Engineer: The target is a post-transcriptional regulator from Bacillales, possibly just one domain of it, and the binder is an antibody Fv.

Target: MDMEGMSTAQLDENIQMMCNSKAEEFRLIGYENVTGKDIWNCVGSRYDKEGEPSLHKLVNDILSLKVTAFMNFMTISAYKGSTFD

Starting design: VH: QVQLVQSGAEVKKPGSSVKVSCKASGGSFSDYPINWVRQAPGQGLEWMGGILAIHDKINYAQKFQGRVTITADKSTSTAYMELSSLRSEDTAVYYCARSLGPKIFPWGGMGVWGQGTTVTVSS VL: QSVLTQPPSASGTPGQRVTISCSGSSSNFDFLDINWYQQLPGTAPKLLIYDDNKRPSGVPDRFSGSKSGTSASLAISGLQSEDEADYYCAASLVIRPHIVFGGGIKLTVL

Modelled complex:
């Protein structure tokens, strides 16, 4: 049992809601095509080298994401593609 | 380029365990997820779990939690899957497969597959 | 967790375009990465499409993937007899590594 009392599915849903909320924040300031999945791809990419974050770090990383960092990620991702072989 | 070579076919009795190996050669091992997927005769594909060895991250499908143990040996570039308390329903071909990219969230599509290991559970 | 539903079979004729579907159940479908596998009889599966619509090196461009709403599709144009196989969609969950396969669809080329 997870010590926080959430099932894996509940945790996934909560993180998705947070990403959707952040995407809405960015849309409201003018970045009209931002989705919650885009937010997650940006935040999650940090962990590929660092490893799995604590829940606290993950939540903070989503909430504190700045639009300038996000747009830089989107620019780099479009240039490099989304996969490595 | 990268190849996954699995251990040979096994015939097991109900109640016993089986351990299948998956050796990677010609490419990177520890920073790509190694997955285990089985296929019973005439049935579809079923993900069992996998390991991302560089982060010691092991994930199991809920159906197999408690019966499956997945490990890796970085020094030999070999992953292992052990399934315990075997039943006749566990008769299947067991595949290992390497995901694309060194992602921790989510694990990518499985681009390289082993040849499969047939496990037959019969009394 | 998501359940992926595929029809059990489909058919097409050589040279035609066939579309194979995969549907999920909920609002989280947008967060999934959908992958497609081809399995020829007696062989290991082969990755055809990853991340909804991308082709690995060596997969012909007559195979294409798309995702919209709660549905994903694999399209095969210029259908050939060697395309007769089982096709599986699979999803990776966004937050946790967990992979779910659809039930598979047998494609017959008539």

Where does the antibody sit?

Analyst: On a mostly helical surface around target K37 and W40, extending to the loop that carries E52. Binder residues are marked HC or LC for heavy or light chain, and numbering is sequential along each chain. Every structure and outcome here comes from a prediction model's view of the interface, with nothing measured in a lab.

Engineer: HC G101, in CDR-H3, has no steady target contact. Would leaving HC G101F off the panel mean missing a better binder?

Analyst: Yes, keep it; it is predicted to bind far better and becomes the working design. The phenylalanine makes no steady contact either, but salt bridges appear from HC K103 to target D48 and LC D51 to target K37, while HC F105 loses target Y47 and P53. Replacing a flexible glycine may change the loop's preferred shape.

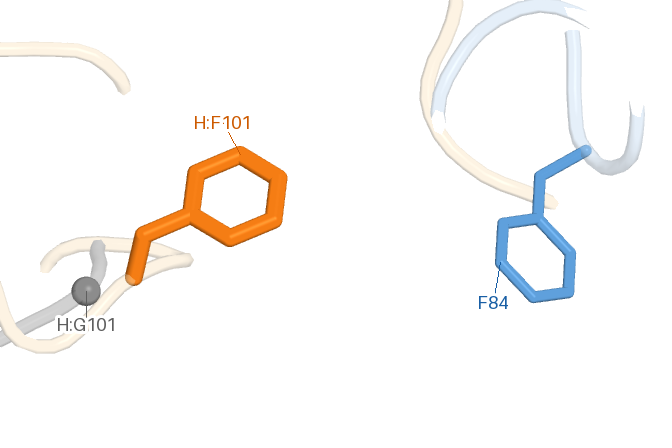
HC G101F near target F84, with the old residue gray, the new one orange and the target blue. Only one of the repeated predictions is pictured each time, with dashes for its possible hydrogen bonds; the text goes by what most predictions agree on, which may be fewer bonds.

Engineer: HC F105 rests against target W40 and E52. Is HC F105Y a gain-of-affinity edit?

Analyst: No, predicted affinity is about unchanged, so phenylalanine stays. Tyrosine packs against target W40 and Y47 and hydrogen-bonds to E52. That bond may only repay the cost of taking the hydroxyl out of water.

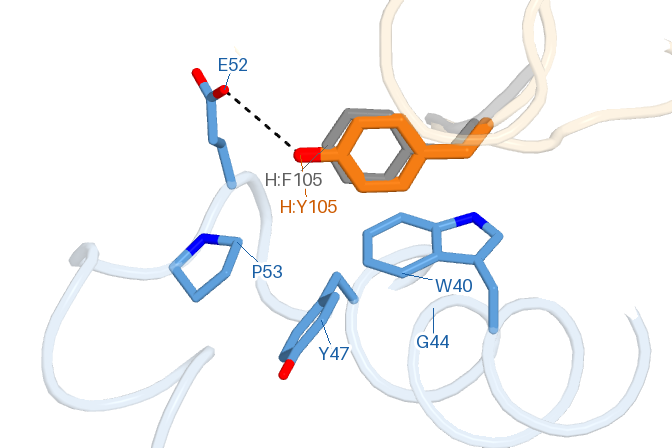
HC F105Y with target W40, G44, Y47, E52 and P53.

Engineer: HC P106 has no lasting contact with the target. Up, down, or flat: binding after HC P106S?

Analyst: Up, in the prediction, and the edit is carried forward. Serine has no steady contact either, but neighbouring HC F105 regains target Y47 and P53, while the two recently gained salt bridges disappear. Removing proline's backbone constraint may let that ring settle better.

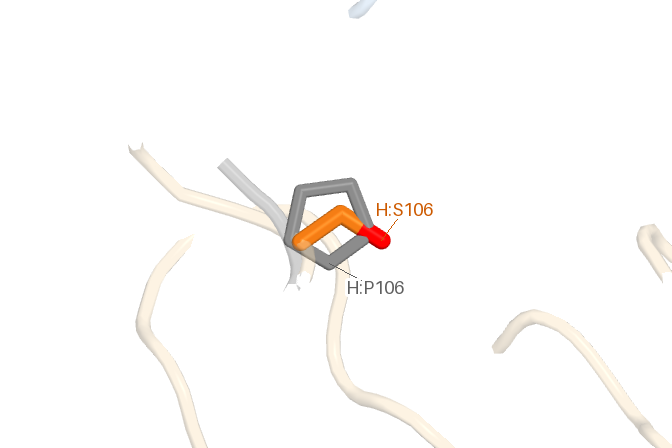
HC P106S, with no target residue close enough to draw.

Engineer: LC I95, in CDR-L3, lies against target D12, I15, Q16 and W40. What does LC I95L do to the strength of the complex?

Analyst: Nothing notable is predicted, so isoleucine remains. Leucine touches the same residues, suggesting that the branching of this hydrophobic side chain matters little.

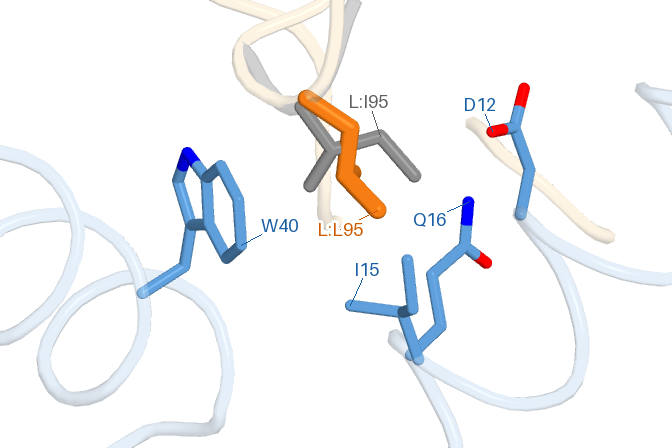
LC I95L with target D12, I15, Q16 and W40.

Engineer: LC I95W replaces the same isoleucine on that patch. Would leaving it out mean missing a better binder?

Analyst: No, it is expected to bind about the same and is set aside. Tryptophan keeps the packing and hydrogen-bonds to target D12, and LC S27 gains a backbone hydrogen bond with target Q16. The patch seems to accept extra bulk without rewarding it.

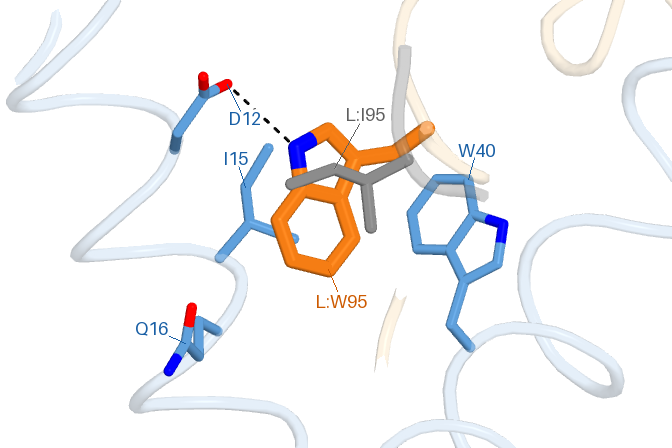
LC I95W with target D12, I15, Q16 and W40.

Engineer: LC L32, in CDR-L1, makes a backbone hydrogen bond to target K37. Does LC L32Y gain affinity?

Analyst: Yes, predicted affinity improves, and the edit joins the working design. Tyrosine keeps that bond and adds no target contact, so the contacts don't explain the gain.

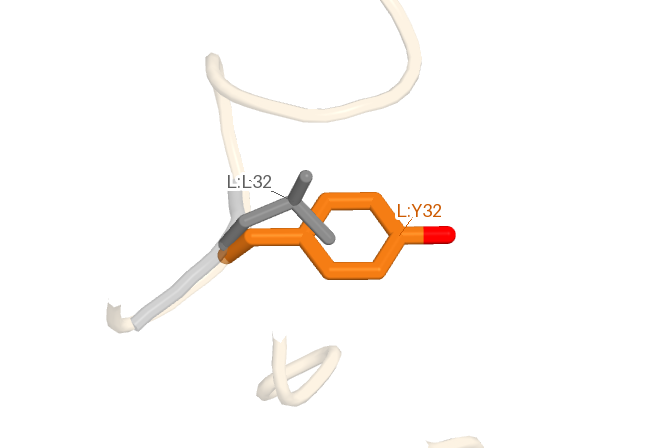
LC L32Y, with no target residue close enough to draw.

Engineer: LC F31 spreads over target Q16, C19, N20, G36 and K37. Up, down, or flat after LC F31Q?

Analyst: Modelled binding goes down, so phenylalanine stays. Glutamine touches only target Q16, and LC Y32 loses its backbone bond to target K37. The broad ring probably both covers this patch and positions the adjacent backbone.

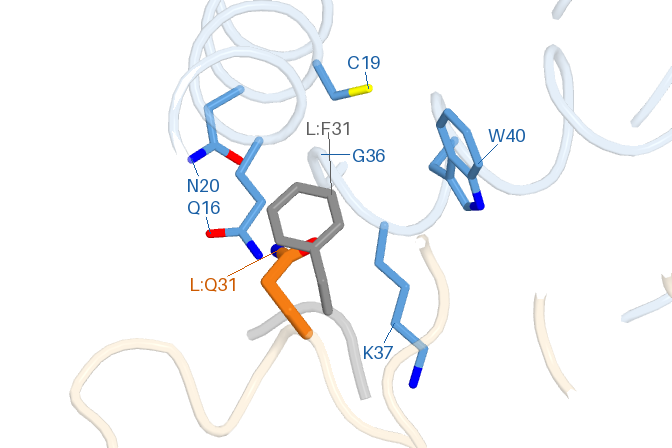
LC F31Q with target Q16, C19, N20, G36, K37 and W40.

Engineer: In the working design, HC F101 now leans on target F84. How does HC F101V affect the strength of the complex?

Analyst: Its computed strength hardly changes, and the variant isn't adopted. Valine has no steady target contact, so the pairing of the two rings looks dispensable.

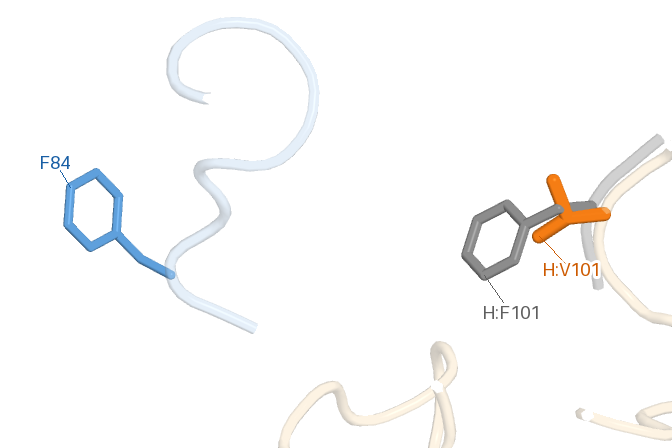
HC F101V with target F84.

Engineer: LC R96 touches target T8 and D12, forming a salt bridge with the latter. If I drop LC R96H, do I miss a better binder?

Analyst: No, drop it; predicted binding declines. Histidine contacts target T8, L11 and D12, but a hydrogen bond replaces the salt bridge, and LC V94 loses its packing against target K37. Histidine is mostly neutral, so the missing charge is a plausible cause.

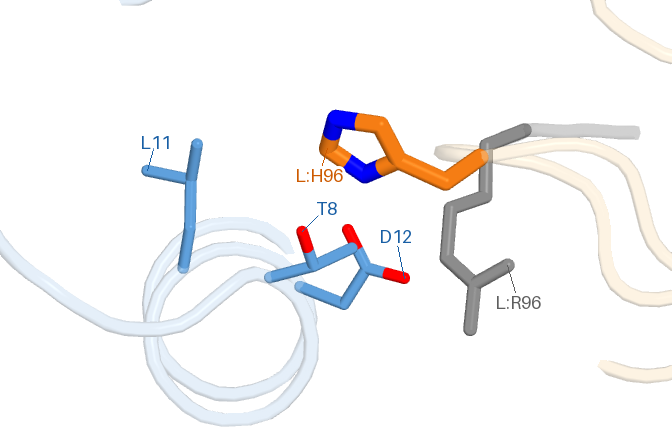
LC R96H with target T8, L11 and D12.

Engineer: Back to LC F31, on the patch between target Q16 and K37. Is LC F31W a gain-of-affinity edit?

Analyst: No, computed affinity is much the same, and the working design stands. Tryptophan trades target N20 for W40, and LC D52 loses its salt bridge to target K37. A larger aromatic ring apparently covers the patch adequately.

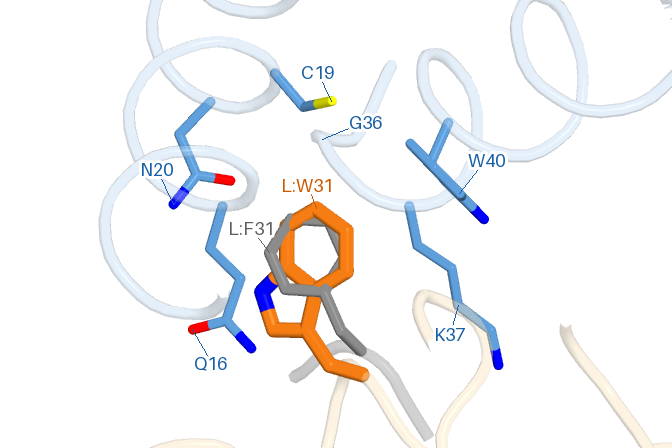
LC F31W with target Q16, C19, N20, G36, K37 and W40.

Engineer: LC R96S replaces the arginine that touches target T8 and pairs with D12. Is binding up, down, or flat?

Analyst: Down, by prediction, so arginine is retained. Serine offers only a hydrogen bond to target D12. Together with the histidine variant, this suggests a neutral hydrogen bond can't stand in for arginine's charge and reach.

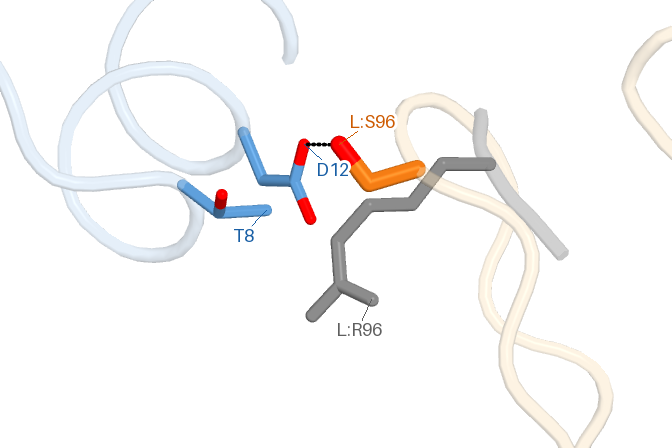
LC R96S with target T8 and D12.

Engineer: LC S57, in CDR-L2, sits against target D85. What does LC S57T do to the strength of the complex?

Analyst: Nothing notable in the model, so serine stays. Threonine only grazes target D85. That residue ends the chain and may be too mobile to contribute much.

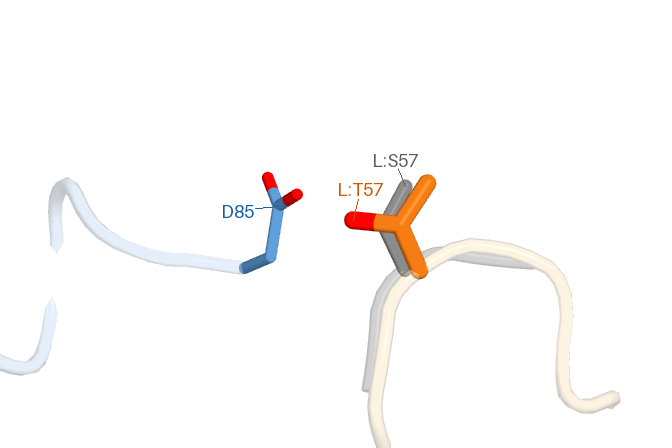
LC S57T with target D85.

Engineer: LC D33 forms a salt bridge with target K37. Would skipping LC D33N mean missing a better binder?

Analyst: No, it is predicted to bind about the same, so aspartate remains. Asparagine hydrogen-bonds to target K37, while HC K103 loses contact with target D48. A neutral partner may suffice because LC D52 still supplies the lysine with a negative charge.

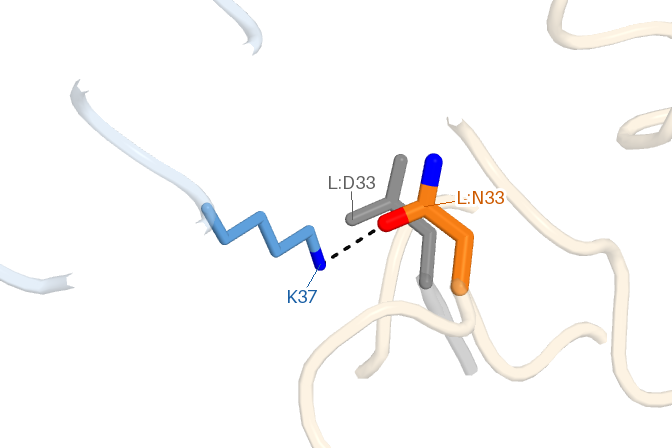
LC D33N with target K37.

Engineer: HC F101E puts an acid in place of the ring touching target F84. Does it gain affinity?

Analyst: No, expected affinity is essentially unchanged, and phenylalanine stays. Glutamate has no steady target contact, and LC R96 loses packing against target D12 but keeps its salt bridge. Since aromatic, branched and acidic residues fare alike, the earlier gain probably comes from replacing glycine.

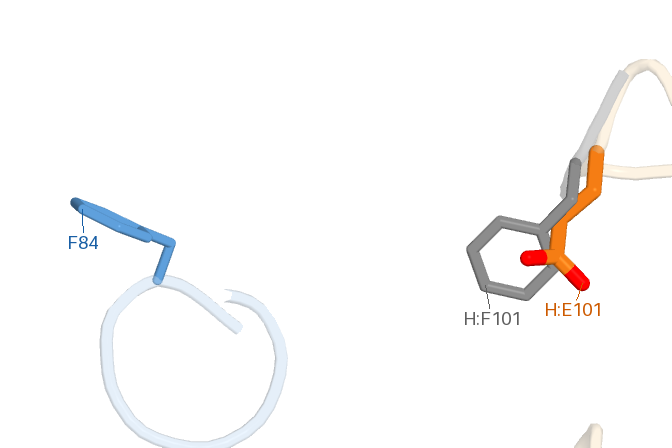
HC F101E with target F84.

Engineer: LC Y32 meets target K37 only through a backbone hydrogen bond. Up, down, or flat after LC Y32D?

Analyst: Predicted binding is down, so tyrosine is kept. The bond persists, leaving the contacts silent on the cause. Tyrosine may support the loop's shape better than either leucine or aspartate, but that is conjecture.

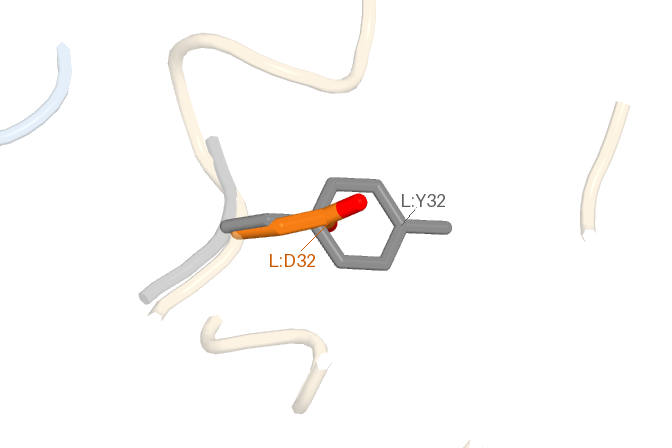
LC Y32D, with no target residue close enough to draw.

Engineer: LC F31Y adds a hydroxyl to the ring covering target Q16, C19, N20, G36 and K37. What does it do to the strength of the complex?

Analyst: Nothing notable is computed, so it isn't carried forward. Tyrosine keeps that packing and adds hydrogen bonds to target N20 and the backbone of Q16. With the aromatics alike and glutamine worse, the ring seems to be what counts.

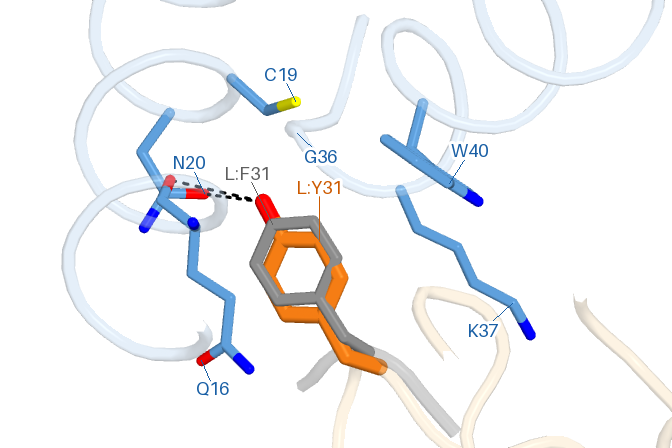
LC F31Y with target Q16, C19, N20, G36, K37 and W40.

Engineer: Which design comes out best overall?

Analyst: The one with HC G101F/P106S and LC L32Y. It is predicted to bind far better than the start, with a confidently modelled interface.

Final design: VH: QVQLVQSGAEVKKPGSSVKVSCKASGGSFSDYPINWVRQAPGQGLEWMGGILAIHDKINYAQKFQGRVTITADKSTSTAYMELSSLRSEDTAVYYCARSLFPKIFSWGGMGVWGQGTTVTVSS VL: QSVLTQPPSASGTPGQRVTISCSGSSSNFDFYDINWYQQLPGTAPKLLIYDDNKRPSGVPDRFSGSKSGTSASLAISGLQSEDEADYYCAASLVIRPHIVFGGGIKLTVL

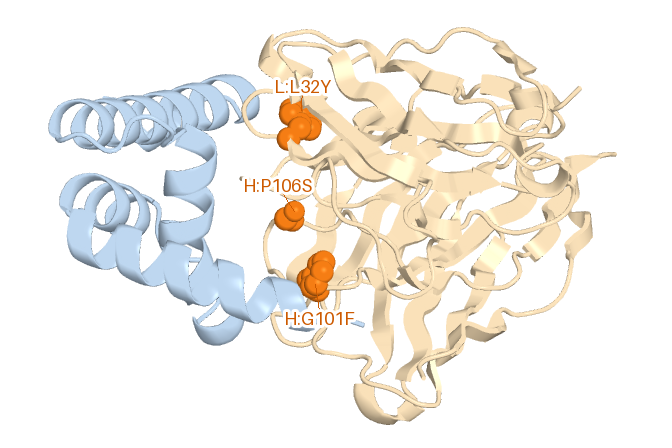
The final complex, with the target pale blue, the binder pale orange and the side chains that differ from the start as orange spheres.

Engineer: So what does this target want from a binder?

Analyst: The predictions favor an aromatic ring at LC 31, between target Q16 and K37, and arginine at LC 96, paired with target D12. Around target W40, the modelled interface rests on LC V94, a hydrophobic residue at LC 95, and phenylalanine or tyrosine at HC 105. Target K37 pairs with LC D52 and either aspartate or asparagine at LC 33. HC H55, K57 and I104 hold the target stretch from Y47 to E52, though no variant tests them.

The predicted gains come at positions whose side chains touch the target little or not at all, probably through loop shape: a residue other than glycine at HC 101, serine over proline at HC 106, and tyrosine at LC 32. Extra bulk or hydrogen bonds on already covered patches bring no clear benefit. The predictions argue against glutamine at LC 31, aspartate at LC 32, and histidine or serine at LC 96.